Fitting a nanobody to a TlpA family protein disulfide reductase

This site on a TlpA family protein disulfide reductase from Membranihabitans combines hydrophobic helical surface, strand backbone and lysines. The chemical problem is to cover greasy side chains while satisfying the polar groups beside them. All structures and outcomes here are computed, and none rests on a binding measurement.

Target sequence: MKLLLGCILTVFMIGWSYGQSLPLHQIDLKGMKGERTTMDKILPEGKNVILSFWATWCGPCKKELDAIQEKYEAWQNKYNVELIAISTDNARTAGRVKAMVKQYKWPYAVYQDMEDQSKQIFNYESIPFTAVLDAQGNLVYTHIGYSNGDEKLLEKALAKLP

Starting nanobody: EVQLVESGGGLVQTGGSLRLSCTASGSISKFQAMGWYRQVPGTQYELVAGIINFVNTKYEDSVKGRFTISRDNAKNTLYLQMNSLKPEDTGMYYCAGYDFLDDTDSWGQGTQVTVSS

Structure prediction before any mutation:
Amino acid sequence: MKLLLGCILTVFMIGWSYGQSLPLHQIDLKGMKGERTTMDKILPEGKNVILSFWATWCGPCKKELDAIQEKYEAWQNKYNVELIAISTDNARTAGRVKAMVKQYKWPYAVYQDMEDQSKQIFNYESIPFTAVLDAQGNLVYTHIGYSNGDEKLLEKALAKLP
Amino acid sequence: EVQLVESGGGLVQTGGSLRLSCTASGSISKFQAMGWYRQVPGTQYELVAGIINFVNTKYEDSVKGRFTISRDNAKNTLYLQMNSLKPEDTGMYYCAGYDFLDDTDSWGQGTQVTVSS
Repeated sequence: MKLLLGCILTVFMIGWSYGQSLPLHQIDLKGMKGERTTMDKILPEGKNVILSFWATWCGPCKKELDAIQEKYEAWQNKYNVELIAISTDNARTAGRVKAMVKQYKWPYAVYQDMEDQSKQIFNYESIPFTAVLDAQGNLVYTHIGYSNGDEKLLEKALAKLP
Repeated sequence: EVQLVESGGGLVQTGGSLRLSCTASGSISKFQAMGWYRQVPGTQYELVAGIINFVNTKYEDSVKGRFTISRDNAKNTLYLQMNSLKPEDTGMYYCAGYDFLDDTDSWGQGTQVTVSS
């Protein structure tokens, strides 16, 4: 049994994860046309998802989204993935979101979490925060912050998905 | 490469409490799963409590309601709050983490918990 435990942390943890999902229905979102929804309802069926948590005042967030944009079409084709950009702008800055997405020509679906409900559920302290959900809704990757080239770590995580 | 160091073990009477800490030498936010294992020498390792998929908590049945696992990514620390301790909780407690990206496990050296009658 000790020999199995040396390599089997992942097996026990994976077995414990079956039937477990994030309570995404508790995250209220607002779409770019003002529509109200929840995070569970915006996920594309049968696809892997990158959730990118950002704000209009966050320089490193915009650098990350720009860096991903250069590779995004290739990633969509290779990894069956969609990126959804979740703005964490509060009521004071939320009005800037739509214009900034247009200015930067980002191709992503965009929603607003104006009440910071995602922060507790995903347990992050700061933005940029990047998460990957597999096609079954399992959270398989997270990253806090952005430095040049960190999108390569994100691609490495996507490449591990079936 | 990230090193895990447990602390907070010791001798406590039945019904007492201990708080275990597992401090990492680097960021724990990369660990898709973290947990506490325990072993009495000569027995199998038992997964006591875990945080899986970064956020979902799980507990072994005999500790539910008595133990609470938590992680603080800002302090790079995993905790196990142990209340209402029983002699059968005695063992060596290990902190472990799984890095999905590199497909590697990290283990601490263990901290001894002894619950006296």

Numbering is sequential along each chain and follows no antibody scheme. Each trial makes replacements in the parent, the best nanobody so far, and is compared with it.

Problem 1. What do p.Ser29Asp and p.Lys30Arg, both in CDR1, do to the starting design?

Solution. Together they are expected to enhance affinity, and both are kept. Asp29 retains serine's backbone hydrogen bond to target Thr142, adds packing against His143 and Ile144, and hydrogen-bonds to the Ile144 backbone. Arg30 rests on target Tyr141, whereas lysine had no steady partner. Elsewhere, binder Asp103 gains a salt bridge to target Lys160, while binder Phe100 leaves Val140. A firmer hold on the strand probably helps, though neither replacement can be credited alone.

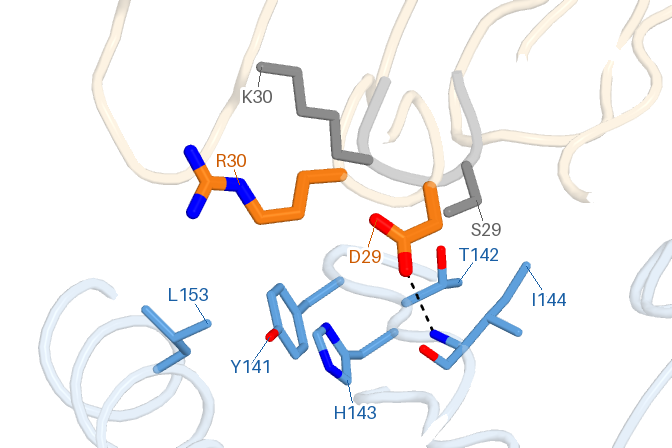
Replacements p.Ser29Asp and p.Lys30Arg near target Tyr141 to Ile144, with old side chains gray, new ones orange and target residues blue. Throughout, dashed lines are the polar contacts of just the one model drawn; the description keeps to bonds found in a majority of the models.

Problem 2. How does p.Asp29Arg in CDR1 fare alongside p.Phe100Tyr in CDR3?

Solution. Predicted binding is weaker, so the parent stands. No reliable pose emerges. Reversing the charge at 29 may disrupt aspartate's hold on the target strand, or the added hydroxyl may fit poorly where Phe100 meets target Lys160.

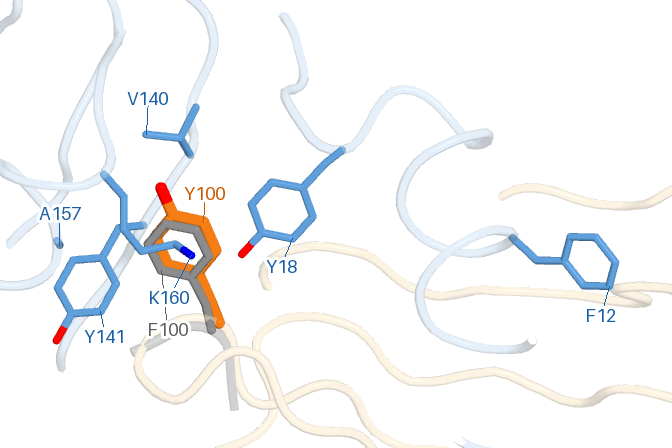
Replacement p.Phe100Tyr with target Val140, Tyr141, Ala157 and Lys160.

Problem 3. What follows from p.Gln32Arg alone, in CDR1?

Solution. The variant is expected to be a much stronger binder and becomes the parent. Glutamine only grazes target Leu139 and Val140, whereas arginine packs against Met13 and Val140. Binder Tyr37, Ile52 and Phe100 also pick up target Ile8, Phe12 and Val140, respectively. No salt bridge appears, so arginine's reach may matter more than its charge.

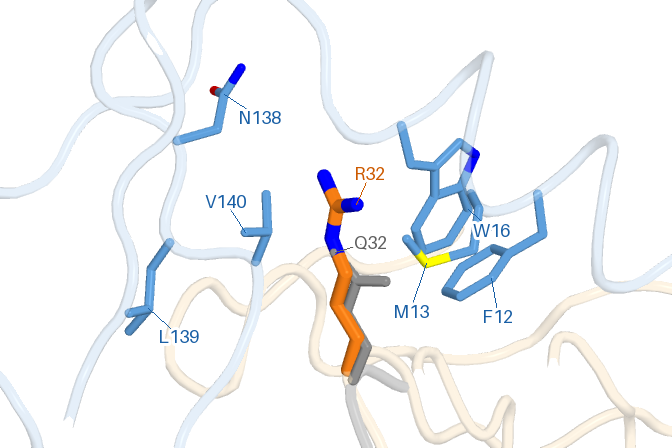
Replacement p.Gln32Arg with target Met13, Leu139 and Val140.

Problem 4. How does CDR3 respond to p.Leu101Glu?

Solution. This replacement is expected to reduce affinity sharply and is discarded. Leu101 sits among target Tyr141, Leu153, Lys156 and Ala157, while the glutamate variant cannot be placed with confidence. Despite the nearby lysine, this niche is largely nonpolar, and a carboxylate would probably shed water there for little return.

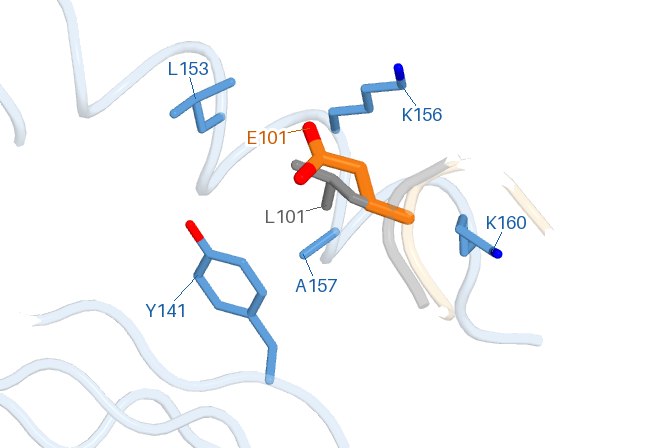
Replacement p.Leu101Glu laid onto the parent's pose, near target Tyr141, Leu153, Lys156 and Ala157.

Problem 5. What is the effect of pairing p.Leu101Phe with p.Asp105Leu in CDR3?

Solution. The pair underperforms badly in silico and is dropped. Phe101 keeps target Tyr141, Lys156 and Ala157 but loses Leu153, while Leu105 touches target Leu9 as aspartate did. Binder Asp29 trades its Thr142 backbone bond and Ile144 packing for Thr142 packing and a bond to His143, and binder Tyr37 leaves Ile8. The ring may fit poorly enough to disturb the strand contacts, although its effect is not isolated.

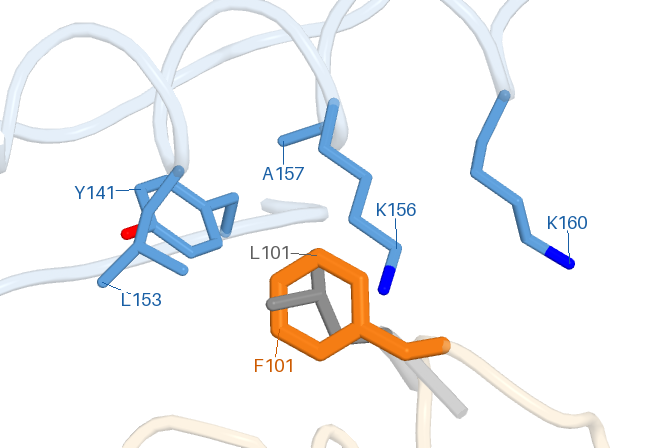
Replacement p.Leu101Phe with target Tyr141, Leu153, Lys156 and Ala157.

Problem 6. Where do the neighboring CDR3 replacements p.Phe100Leu and p.Leu101Thr lead?

Solution. Predicted binding is far weaker, and neither is retained. In the parent, Phe100 lies against target Val140, Tyr141, Ala157 and Lys160, and with Leu101 it spans strand and helix. The variant has no dependable pose. Shrinking both side chains plausibly leaves that surface underfilled.

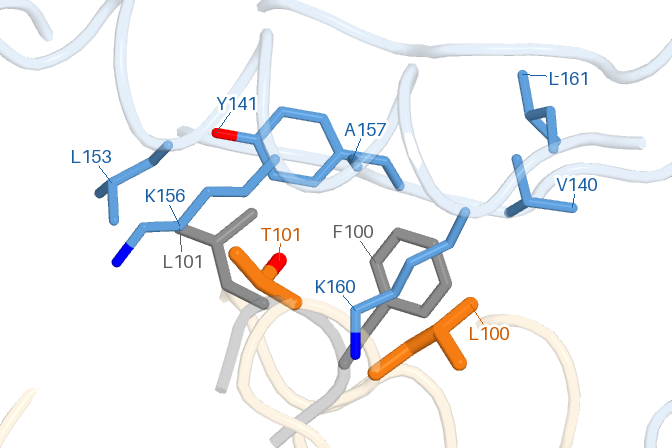
Replacements p.Phe100Leu and p.Leu101Thr with target Val140, Tyr141, Leu153 and Ala157.

Problem 7. How does p.Phe54Tyr in CDR2 fare with p.Asp105Ile in CDR3?

Solution. This variant outperforms the parent in silico and takes its place. Tyr54 preserves the ring's packing along target Leu139 to Thr142 and adds a hydrogen bond to the Thr142 backbone, presumably through its hydroxyl. Ile105 meets target Leu9 with hydrocarbon in place of an acid. Either could explain the gain. Binder Asp29 also packs against His143, while binder Arg30 comes near the like charge of target Lys156, a possible cost.

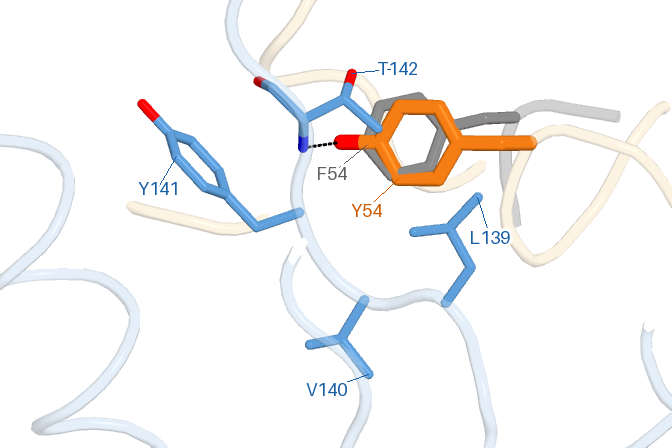
Replacement p.Phe54Tyr beside target Leu139, Val140, Tyr141 and Thr142.

Problem 8. What results from p.Lys58Val in CDR2 plus p.Phe100Asn in CDR3?

Solution. The variant is expected to be a weaker binder, so the parent stays. Val58 gives up lysine's faint contact with target Trp16. Asn100 keeps the backbone hydrogen bond to target Lys160 but none of the ring's packing. Binder Arg32 and Tyr98 gain contact with Trp16, apparently without compensating. The missing ring is the likelier cause, though both replacements may contribute.

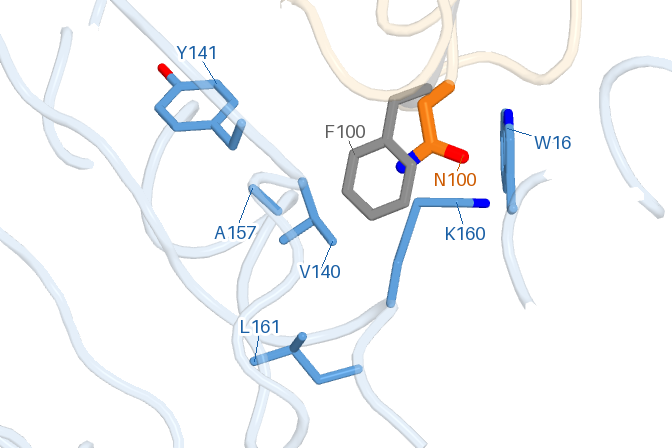
Replacement p.Phe100Asn with target Val140, Tyr141, Ala157 and Lys160.

Problem 9. What happens with p.Arg32Val in CDR1 and p.Ile52Thr in CDR2?

Solution. These are expected to reduce affinity greatly and are set aside. In the parent, Arg32 contacts target Val140 and Ile52 contacts Trp16, but the variant's placement is uncertain. Valine lacks arginine's reach and threonine offers the tryptophan less hydrocarbon, so either could be responsible.

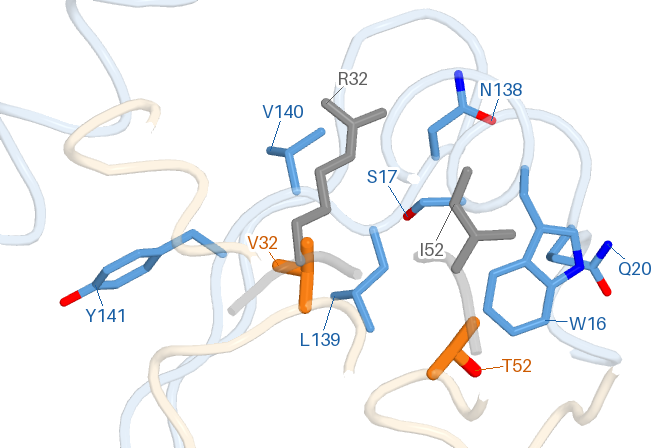
Replacements p.Arg32Val and p.Ile52Thr with target Trp16, Leu139 and Val140.

Problem 10. How do p.Tyr98Ile and p.Leu101Arg, both in CDR3, compare with the parent?

Solution. They underperform by a wide margin in silico and are not adopted. No trustworthy pose is found. The pair removes the ring that lies on target Met13 and introduces a long cation into leucine's niche beside target Lys156. Poor fit and repulsion are both plausible.

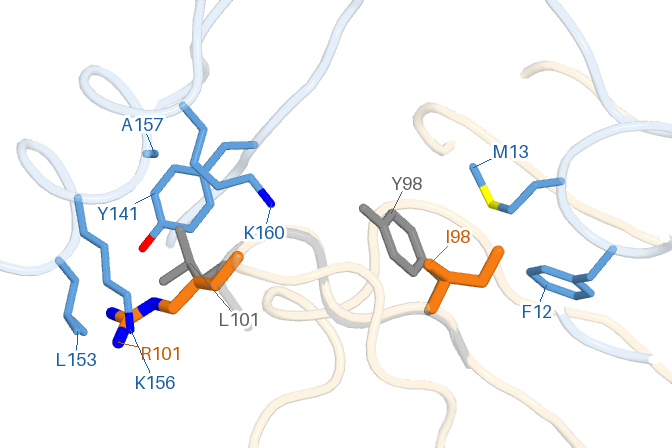
Replacements p.Tyr98Ile and p.Leu101Arg laid onto the parent's pose, near target Met13, Tyr141, Leu153 and Lys156.

Problem 11. What does p.Leu101Tyr do by itself in CDR3?

Solution. Predicted binding is much weaker, and leucine stays. The variant has no convincing pose, and this time the loss belongs to position 101 alone. Read with the other variants there, it suggests that the niche between target Tyr141 and Leu153 needs leucine's size and shape as well as its nonpolar character.

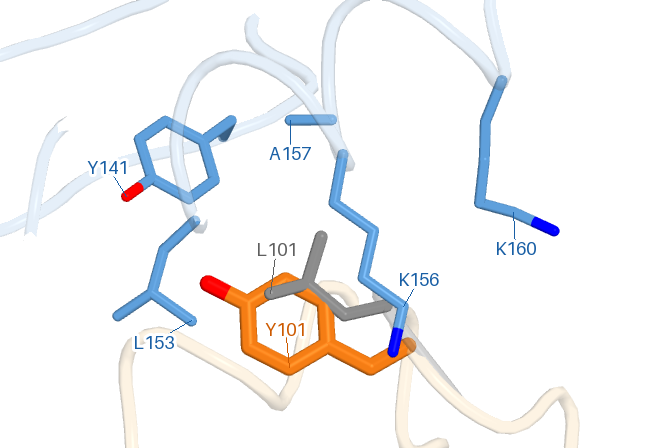
Replacement p.Leu101Tyr with target Tyr141, Leu153, Lys156 and Ala157.

Problem 12. What is the outcome of p.Ile105Lys in CDR3?

Solution. Lysine is expected to reduce affinity, so isoleucine remains. Lys105 still packs against target Leu9 and also reaches Met13, while binder Arg30 regains Tyr141. The added contacts do not explain the loss. A charged group beside this hydrophobic helix may cost more than the packing returns.

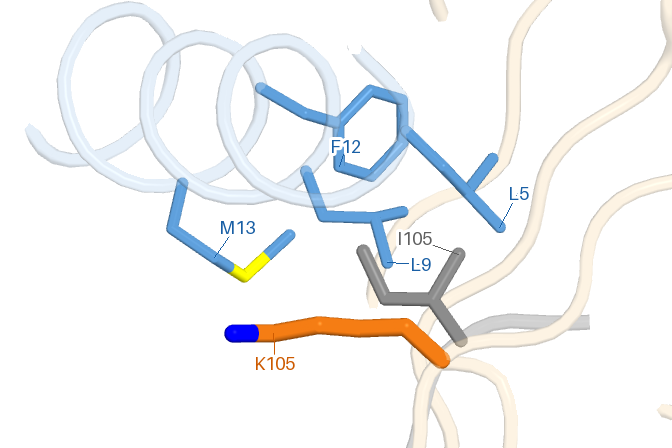
Replacement p.Ile105Lys with target Leu5, Leu9, Phe12 and Met13.

Problem 13. What comes of combining p.Phe100Arg and p.Ile105Leu in CDR3?

Solution. The combination is expected to be a far weaker binder and goes no further. Its pose is unresolved. Swapping isoleucine for leucine near target Leu9 is chemically mild, so suspicion falls on arginine, which puts a cation in place of the ring beside target Lys160. The trial cannot separate them.

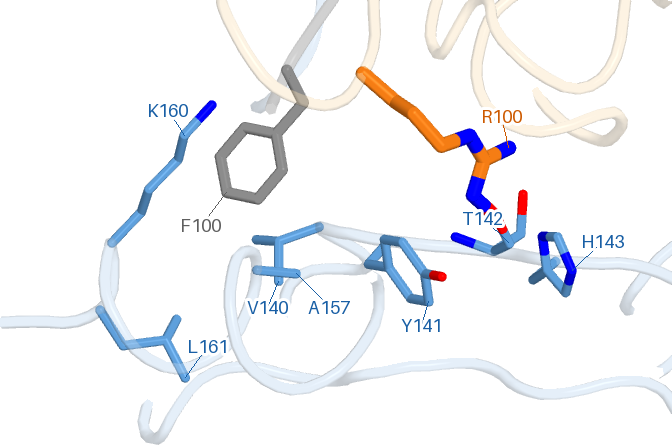
Replacement p.Phe100Arg with target Val140, Tyr141, Ala157 and Lys160.

Problem 14. How does the design respond to p.Gly50Glu in CDR2 with p.Asp103Tyr in CDR3?

Solution. It underperforms heavily in silico, leaving the parent unchanged. No credible pose is obtained. Gly50 just brushes target Trp16, where glutamate might crowd the ring, and Tyr103 cannot form aspartate's salt bridge to target Lys160. Either could be costly.

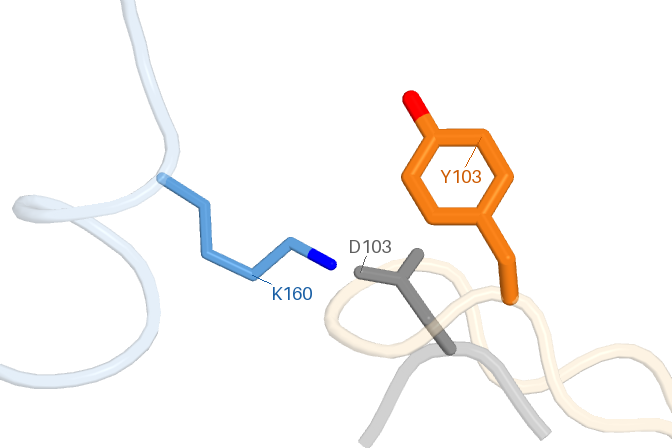
Replacement p.Asp103Tyr laid onto the parent's pose, near target Lys160.

Problem 15. What is the effect of p.Tyr98Trp together with p.Leu101Phe in CDR3?

Solution. Predicted binding is far weaker, and both are rejected. Trp98 still touches target Met13, but Phe101 again loses Leu153 and the pose shifts. Binder Asp29 and Tyr54 lose their backbone-mediated bonds to Thr142, and Asp29 leaves Ile144. New contacts from binder Asp29 to His143, Tyr37 to Leu9 and Ile52 to Ser17 evidently do not compensate. The echo of trial 5 implicates Phe101 without isolating it.

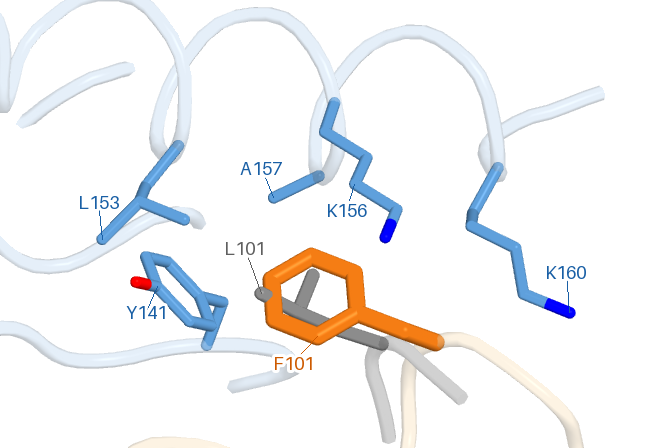
Replacement p.Leu101Phe with target Tyr141, Leu153, Ala157 and Lys160.

The best design overall comes from trial 7 and carries p.Ser29Asp, p.Lys30Arg, p.Gln32Arg, p.Phe54Tyr and p.Asp105Ile. It is expected to be a much stronger binder than the starting nanobody, although its predicted interface is only moderately confident.

Final nanobody: EVQLVESGGGLVQTGGSLRLSCTASGSIDRFRAMGWYRQVPGTQYELVAGIINYVNTKYEDSVKGRFTISRDNAKNTLYLQMNSLKPEDTGMYYCAGYDFLDDTISWGQGTQVTVSS

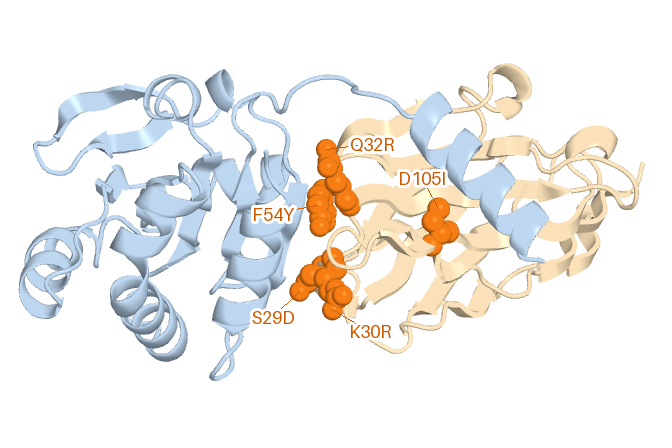
The whole final complex, with the target pale blue, the binder pale orange and side chains that differ from the start as orange spheres.

Along the target strand, the predictions favor binder Asp29 and Tyr54 for hydrogen bonds to the backbone, and the long Arg32 against Val140. Of these, only Arg32 has its benefit shown alone. Between strand and helix, they favor Phe100 and especially Leu101, with binder Asp102 and Asp103 pairing with target Lys156 and Lys160. The hydrophobic stretch from target Leu4 to Trp16 is covered by nonpolar and aromatic binder residues, including Tyr37, Tyr45, Leu47, Ile52, Tyr98, Ile105 and Trp107, several of them never varied.

The predictions argue most clearly against glutamate or tyrosine at binder position 101 and lysine at 105. Paired replacements also caution against other departures from Leu101, against replacing Phe100 and against shortening Arg32. Overall, they favor closely fitting hydrocarbon on the nonpolar patches, with polar groups placed where the target offers backbone or an opposite charge.